The target was a carrier domain-containing protein from Streptosporangiales.

Target sequence: MSADAGVAIDLNGIHHWLRAQVGSYVMRAPEEIDPLVPVAQYGMDSVYSLSLCGDIEAEYGLEIEPTLVWEHPTVAAMADHIRGRLSTA

Starting nanobody (VHH) sequence: QVQLQESGGGLVQAGGSLRLSCAASGSTFPFNSMGWYRQAPGKEREFVAAIIRSGTTYYRDSVKGRFTISRDNAKNTVYLQMNSLKPEDTAVYYCAAHYLTSSSLVLYWGQGTQVTVSS

The predicted pose of the binder on its target:
């Protein structure tokens, strides 16, 4: 994945993208994924969570620990983490 | 404009209790969800608890049984009752709220309130 747009930090875009990714794994529309509710509530398991880490690495050019979803269990927390990682570049 | 204001933070000894409140102004409709996050020095902001309009609650594992989130939809206010406090609960606590609407995701965040738990 190209990182040429990855330095343009858009928190709304990160939230939207994450909701879409979580939704695709759990077969729900992005609008159904509440950003303040733990994603495990929607059926995200450890396999899907590892896949999500890979998706984030590809999309944002980051190295993401496999524990991301356990440490940051909501879309809001993950987005904050991603934004923070992008901001320190 | 929606604004969130936290209150109730302070210094407390380990084993003690605090009750945080977060009042929203500028909103005429109850939020779809509200929650609490916290950030200790040198650490990332982390999820603590969330509550949706129906009253269903969610907690970080390390606070289950000690913290209780509740909301008052008429006042558009969320509360966090924190019991059996430990030094590792020391952090700035942030209120968050989300509306169901719109083409852009907008999370509202408060300014934070300091909670310090001394041993």
């Amino acid at each position: 994945m190209s990182a040429d747009a990855g330095v343009a930090i858009d928190l709304n875009g990160i939230h939207h993208w994450l909701r879409a990714q979580v939704g695709s794994y759990v077969m729900r529309a992005p609008e159904e994924i509440d950003p303040l509710v733990p994603v495990a509530q929607y059926g995200m398991d450890s396999v899907y969570s590892l896949s999500l880490c890979g998706d984030i690495e590809a999309e944002y050019g980051l190295e993401i620990e496999p524990t991301l979803v356990w440490e940051h269990p909501t879309v809001a927390a993950m987005a904050d983490h991603i934004r923070g990682r992008l901001s320190t570049a | 404009q929606v604004q969130l204001q936290e209150s109730g933070g302070g210094l407390v000894q380990a084993g003690g209790s605090l009750r945080l409140s977060c009042a929203a102004s500028g909103s005429t409709f109850p939020f779809n969800s509200m929650g609490w996050y916290r950030q200790a020095p040198g650490k990332e902001r982390e999820f603590v608890a969330a509550i949706i309009r129906s009253g269903t609650t969610y907690y970080r594992d390390s606070v289950k049984g000690r913290f209780t989130i509740s909301r008052d939809n008429a006042k558009n206010t969320v509360y966090l009752q924190m019991n059996s406090l430990k030094p590792e609960d020391t952090a700035v606590y942030y209120c968050a709220a989300h509306y169901l609407t719109s083409s852009s995701l907008v999370l509202y965040w408060g300014q934070g309130t300091q909670v310090t738990v001394s041993s």

All structures and changes in binding described here were predicted by computation, and none was measured in the lab.

The first variant made the edit L107N in the binder's CDR3, where the leucine rested against target residues H15, L36 and A76. Predicted binding was far weaker than for the starting design, which remained the baseline. The variant could not be placed on the target with confidence. Asparagine is close to leucine in size but polar, so the edit probably gave up useful hydrophobic packing.

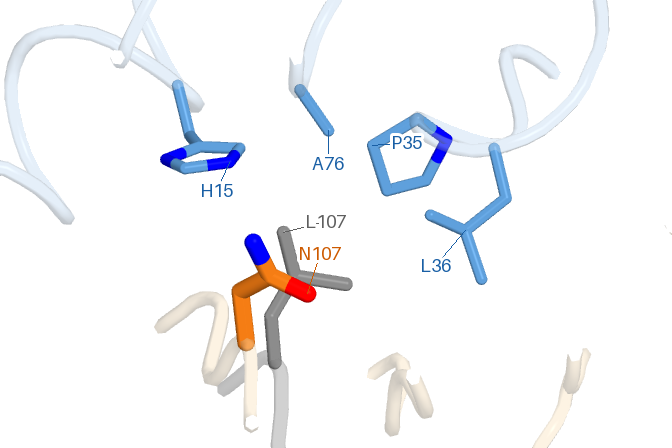
L107N is shown near target H15, P35, L36 and A76, with the old side chain in gray, the new one in orange and target residues in blue. In every panel, a dashed line is a polar contact in that particular model; the text counts only contacts that most of the models share.

S33D changed a CDR1 serine that hydrogen-bonded to target D34 and lay against target L36. Computed binding went down sharply, and no reliable binding arrangement emerged. A likely cause was that aspartate replaced a hydrogen-bond donor with a negative charge, directly beside the target's own aspartate.

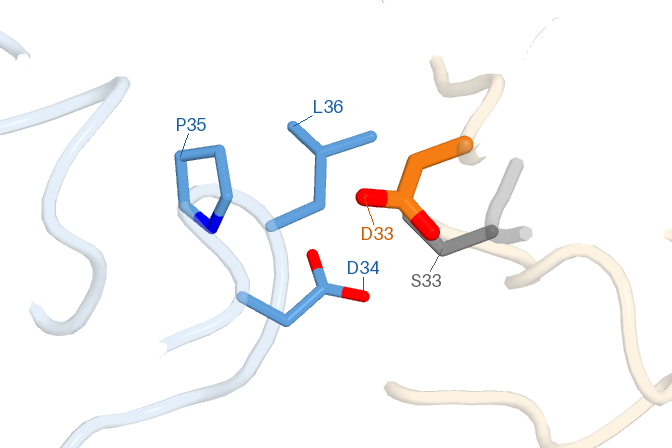
The binder's S33D edit is shown with target D34, P35 and L36.

In CDR3, A97L enlarged an alanine that only grazed target L36. This variant ranked far lower than the baseline. Its position on the target was uncertain, so new contacts could not be assigned. Light contact need not mean spare room, and the leucine may have crowded the interface or the base of the binder's own loop.

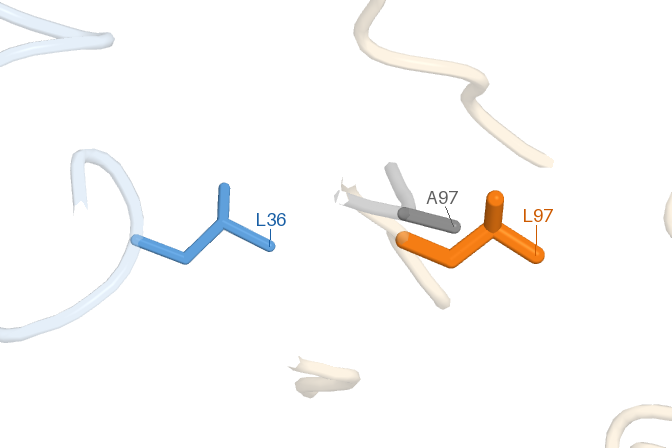
A97L is shown beside target L36.

Y58R replaced a CDR2 tyrosine that lay across target V37, P38 and Q41. The edit was predicted to weaken binding greatly, and it left no dependable model of the complex. An aromatic ring offers valine and proline a broad, flat surface, which a flexible, charged arginine probably could not reproduce.

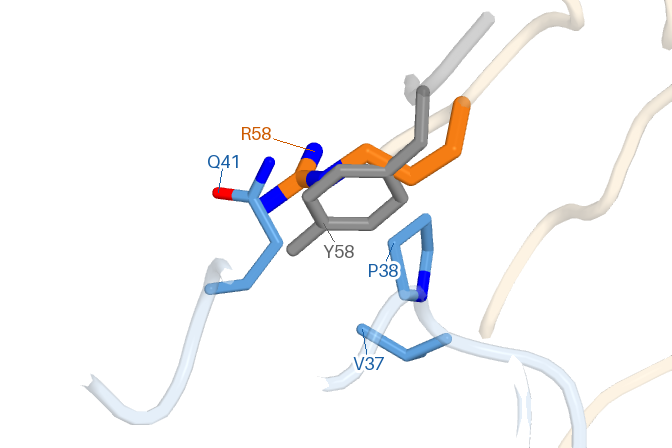
This close-up shows Y58R with target V37, P38 and Q41.

Also in CDR2, A50D altered an alanine in marginal contact with target L36. It was predicted to be severely damaging, with the binder's placement left unresolved. A carboxylate is costly to remove from water, and the nearby target leucine would presumably have offered nothing in return.

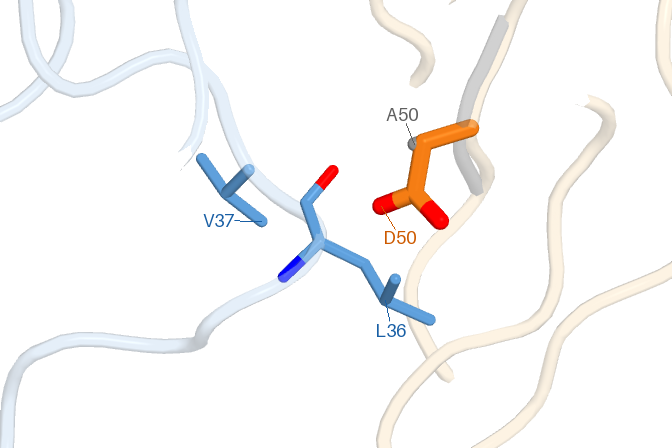
A50D is overlaid on the baseline's pose, next to target L36 and V37.

S104G removed the side chain of a CDR3 serine that had no consistent contact with the target. Predicted binding was about the same, and the edit was not carried forward. The glycine made no lasting contact either, while elsewhere the hydrogen bond from binder N32 to target D34 disappeared. The unchanged ranking suggested that neither this bond nor the serine side chain was essential.

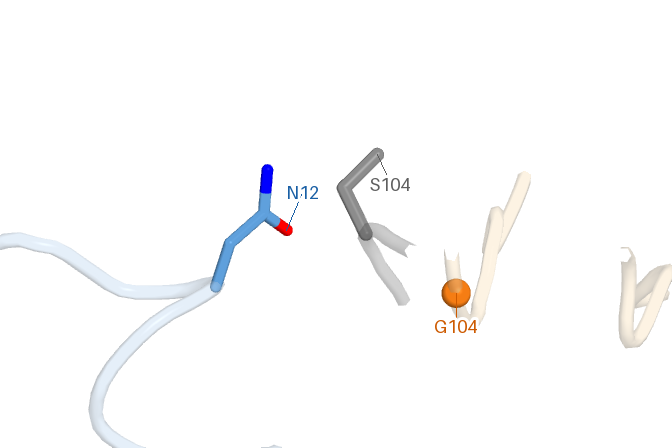
S104G is shown with target N12.

Y58L put a leucine in place of the CDR2 tyrosine that covered target V37, P38 and Q41. Computed binding fell far below the baseline, and the modelled complex was too uncertain to interpret. Taken with Y58R, this suggested that hydrophobic character alone was not enough, and that the site depended on the shape or reach of tyrosine.

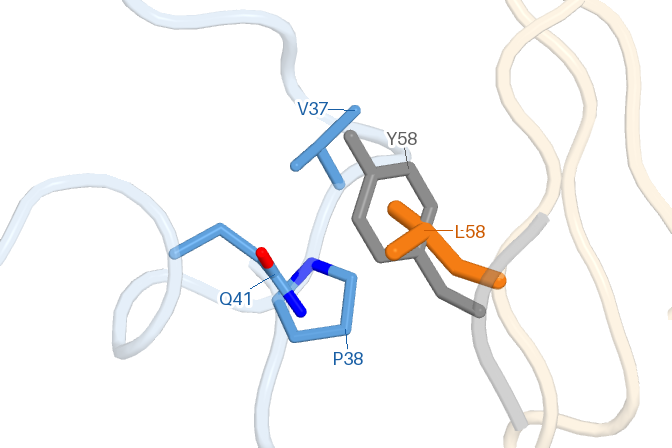
Y58L appears alongside target V37, P38 and Q41.

L107Y introduced an aromatic ring where the CDR3 leucine met target H15, L36 and A76. The variant ranked much lower and had no well-defined position on the target. Tyrosine may have been too bulky or too flat for this spot. Together with the asparagine result, this pointed to a need for a nonpolar side chain of about leucine's size.

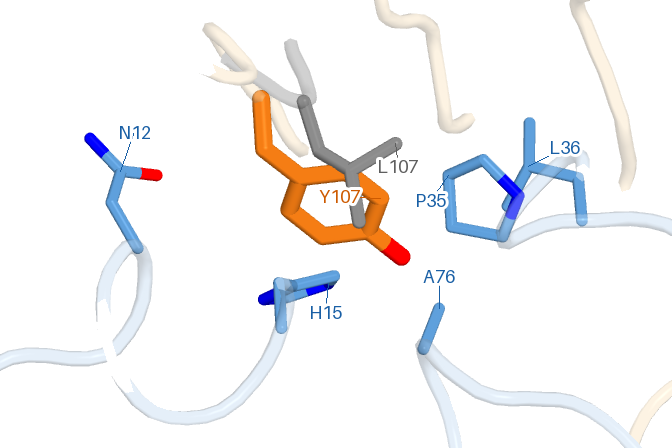
L107Y is shown among target N12, H15, P35, L36 and A76.

H98A trimmed a CDR3 histidine that sat against target P35 and L36. The edit was predicted to strengthen binding, and this variant became the baseline. Alanine touched the same target residues, so the contacts alone did not explain the gain. Its methyl group may have suited the nonpolar proline and leucine better than a larger, polar imidazole ring did.

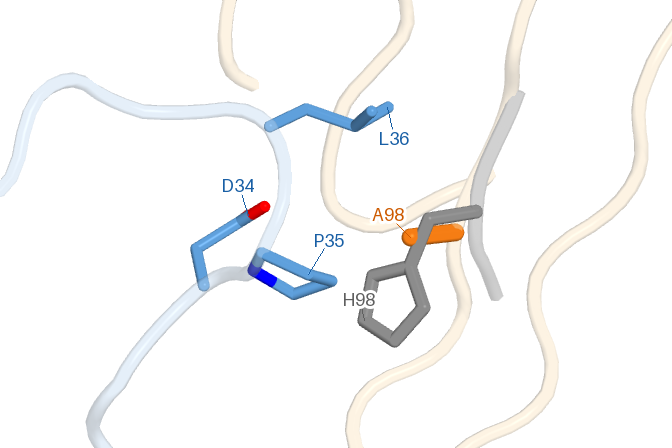
H98A is shown with target D34, P35 and L36.

On the baseline now carrying H98A, G35W added a large side chain at a CDR1 glycine that just brushed target L36. Predicted binding was much weaker, and no trustworthy arrangement of the two proteins was found. The lack of a side chain probably let the target approach closely here, leaving no space for an indole ring.

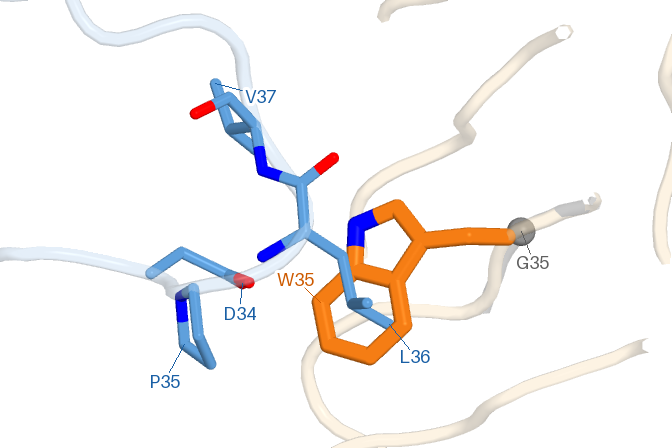
G35W is superimposed on the baseline's pose, with target D34, P35, L36 and V37.

S33Y exchanged the CDR1 serine that hydrogen-bonded to target D34 and touched target L36 for tyrosine. This was predicted to be highly damaging, and the binder's orientation became uncertain. Tyrosine keeps a hydroxyl but holds it much farther from the backbone, on a bulky ring. Read alongside S33D, the result suggested that the position needed a small, uncharged hydrogen-bonding group.

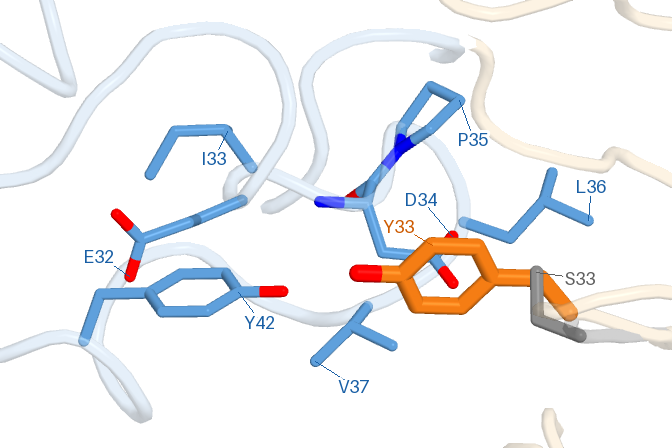
S33Y is laid onto the baseline's pose among target E32, I33, D34, P35, L36, V37 and Y42.

L100I swapped a CDR3 leucine in contact with target D34 for its isomer. Computed binding went up, and the edit joined H98A in the baseline. Isoleucine kept the contact with D34 and also reached target E31. Because it branches closer to the backbone, it may have fitted more snugly against the carbon portions of these acidic residues, or subtly reshaped the loop.

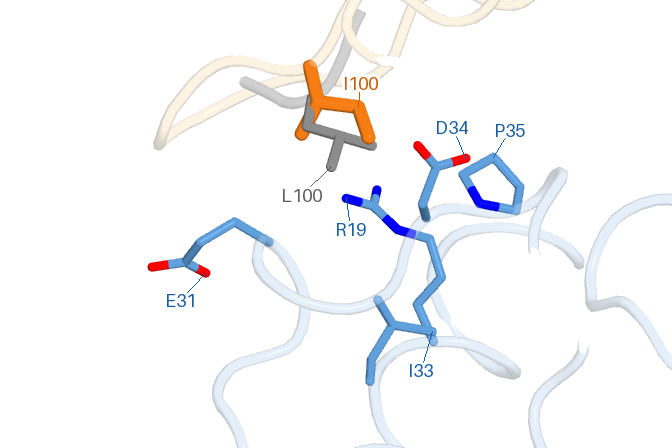
L100I is shown with target R19, E31, I33, D34 and P35.

P30T replaced a CDR1 proline that made no regular contact with the target. The edit was predicted to be tolerated, with no clear gain, so the baseline kept its proline. Threonine likewise formed no stable contact, which probably explained the neutral result. Elsewhere, binder R45 came close to the similarly charged target R83, without an evident net cost.

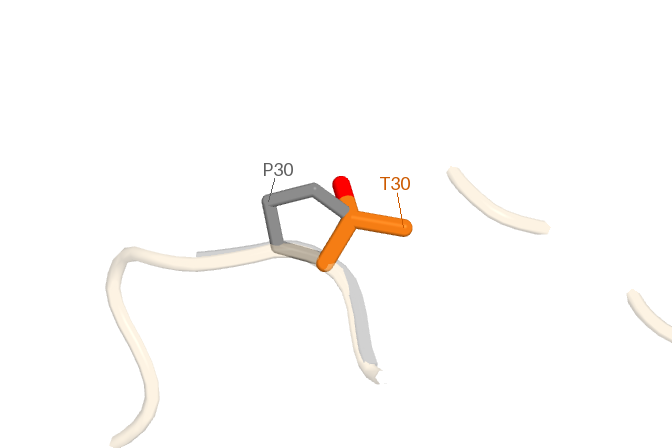
P30T is shown with no target residue near enough to be drawn.

G35R placed an arginine at the CDR1 glycine that lightly touched target L36. The variant ranked far below the baseline and yielded no convincing complex. Arginine and tryptophan differ greatly in chemistry but are both large, so lack of room was the simplest explanation for both results. A charge next to the target leucine may have added to the penalty.

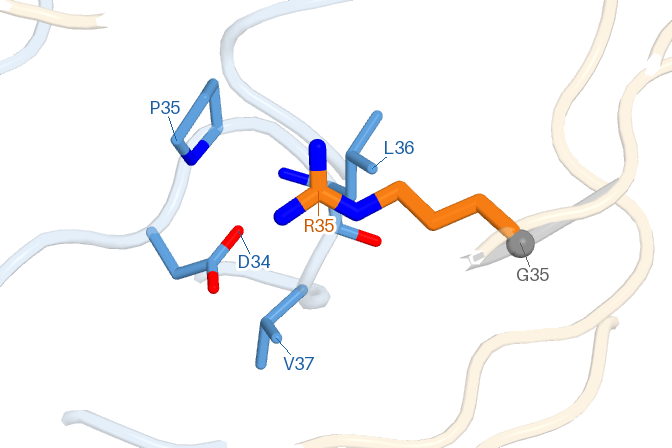
G35R is overlaid on the baseline's pose, beside target D34, P35, L36 and V37.

T57A shortened a CDR2 threonine that had no persistent partner on the target. Computed binding was essentially unchanged, and the edit was not kept. Alanine did not engage the target either. Although this position directly neighbored the sensitive binder residue Y58, its side chain appeared to contribute little.

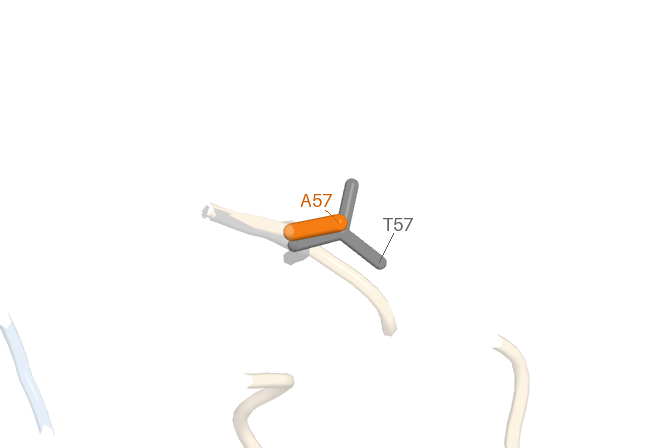
This close-up of T57A has no target residue within drawing distance.

L107D put an acidic side chain at the CDR3 leucine, which in this baseline rested on target H15 and L36. It was predicted to weaken binding substantially, and the baseline stood. The aspartate only skimmed H15 and no longer met L36. Elsewhere, binder E44 gained a hydrogen bond to target H72 and binder I100 gained contact with target P35, but the salt bridge from binder R45 to target D80 was lost. As with asparagine and tyrosine, the likely problem was the loss of leucine's nonpolar fit, which the new contacts did not offset.

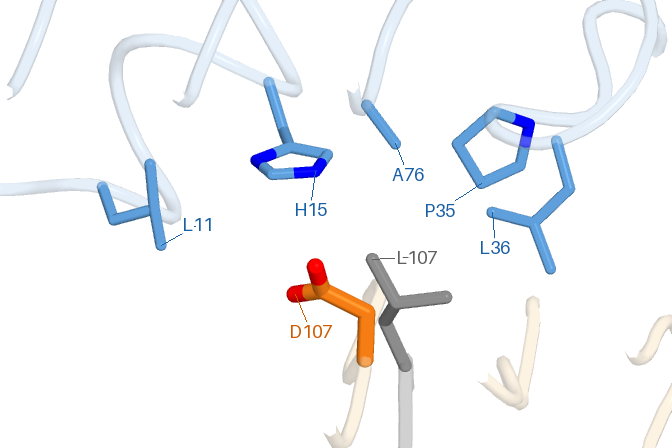
L107D is shown with target L11, H15, P35, L36 and A76.

The best design overall was H98A + L100I. It ranked far higher than the starting design, and its interface was predicted with confidence.

Final sequence: QVQLQESGGGLVQAGGSLRLSCAASGSTFPFNSMGWYRQAPGKEREFVAAIIRSGTTYYRDSVKGRFTISRDNAKNTVYLQMNSLKPEDTAVYYCAAAYITSSSLVLYWGQGTQVTVSS

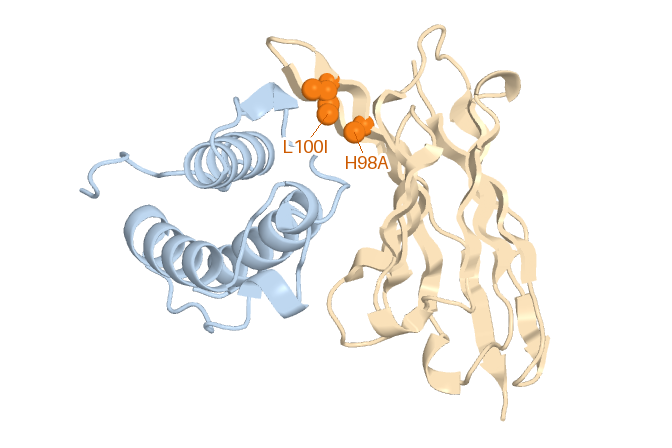
The whole final complex is shown with the target in pale blue, the binder in pale orange and the side chains changed by H98A + L100I as orange spheres.

The predictions favored a binder that fitted closely around the target loop from D34 to P38, above all L36. That leucine was met by binder Y37, A96, A98 and L107. Alanine was preferred to histidine at binder position 98, and leucine to asparagine, aspartate or tyrosine at 107. Beside target D34, the favored binder residues were a small hydrogen-bonding serine at 33 and an isoleucine at 100, which also reached target E31. Against target V37, P38 and Q41, tyrosine at binder position 58 far outranked arginine and leucine.

Other modelled contacts were never edited, so their importance was untested. Binder L105 touched target H15, R19 and P35. In the binder's framework, Y37 hydrogen-bonded to target T74, F47 lay against target P38, P73 and T74, E44 hydrogen-bonded to target H81, and R45 formed a salt bridge with target D80.

Binder positions 30, 57 and 104 each tolerated the one edit tried, without predicted benefit. What the predictions disfavored was added bulk at binder positions 33, 35, 97 and 107, negative charge at 33, 50 and 107, and loss of the tyrosine at 58. Near target L36, they favored keeping small binder residues small, even those that hardly touched it.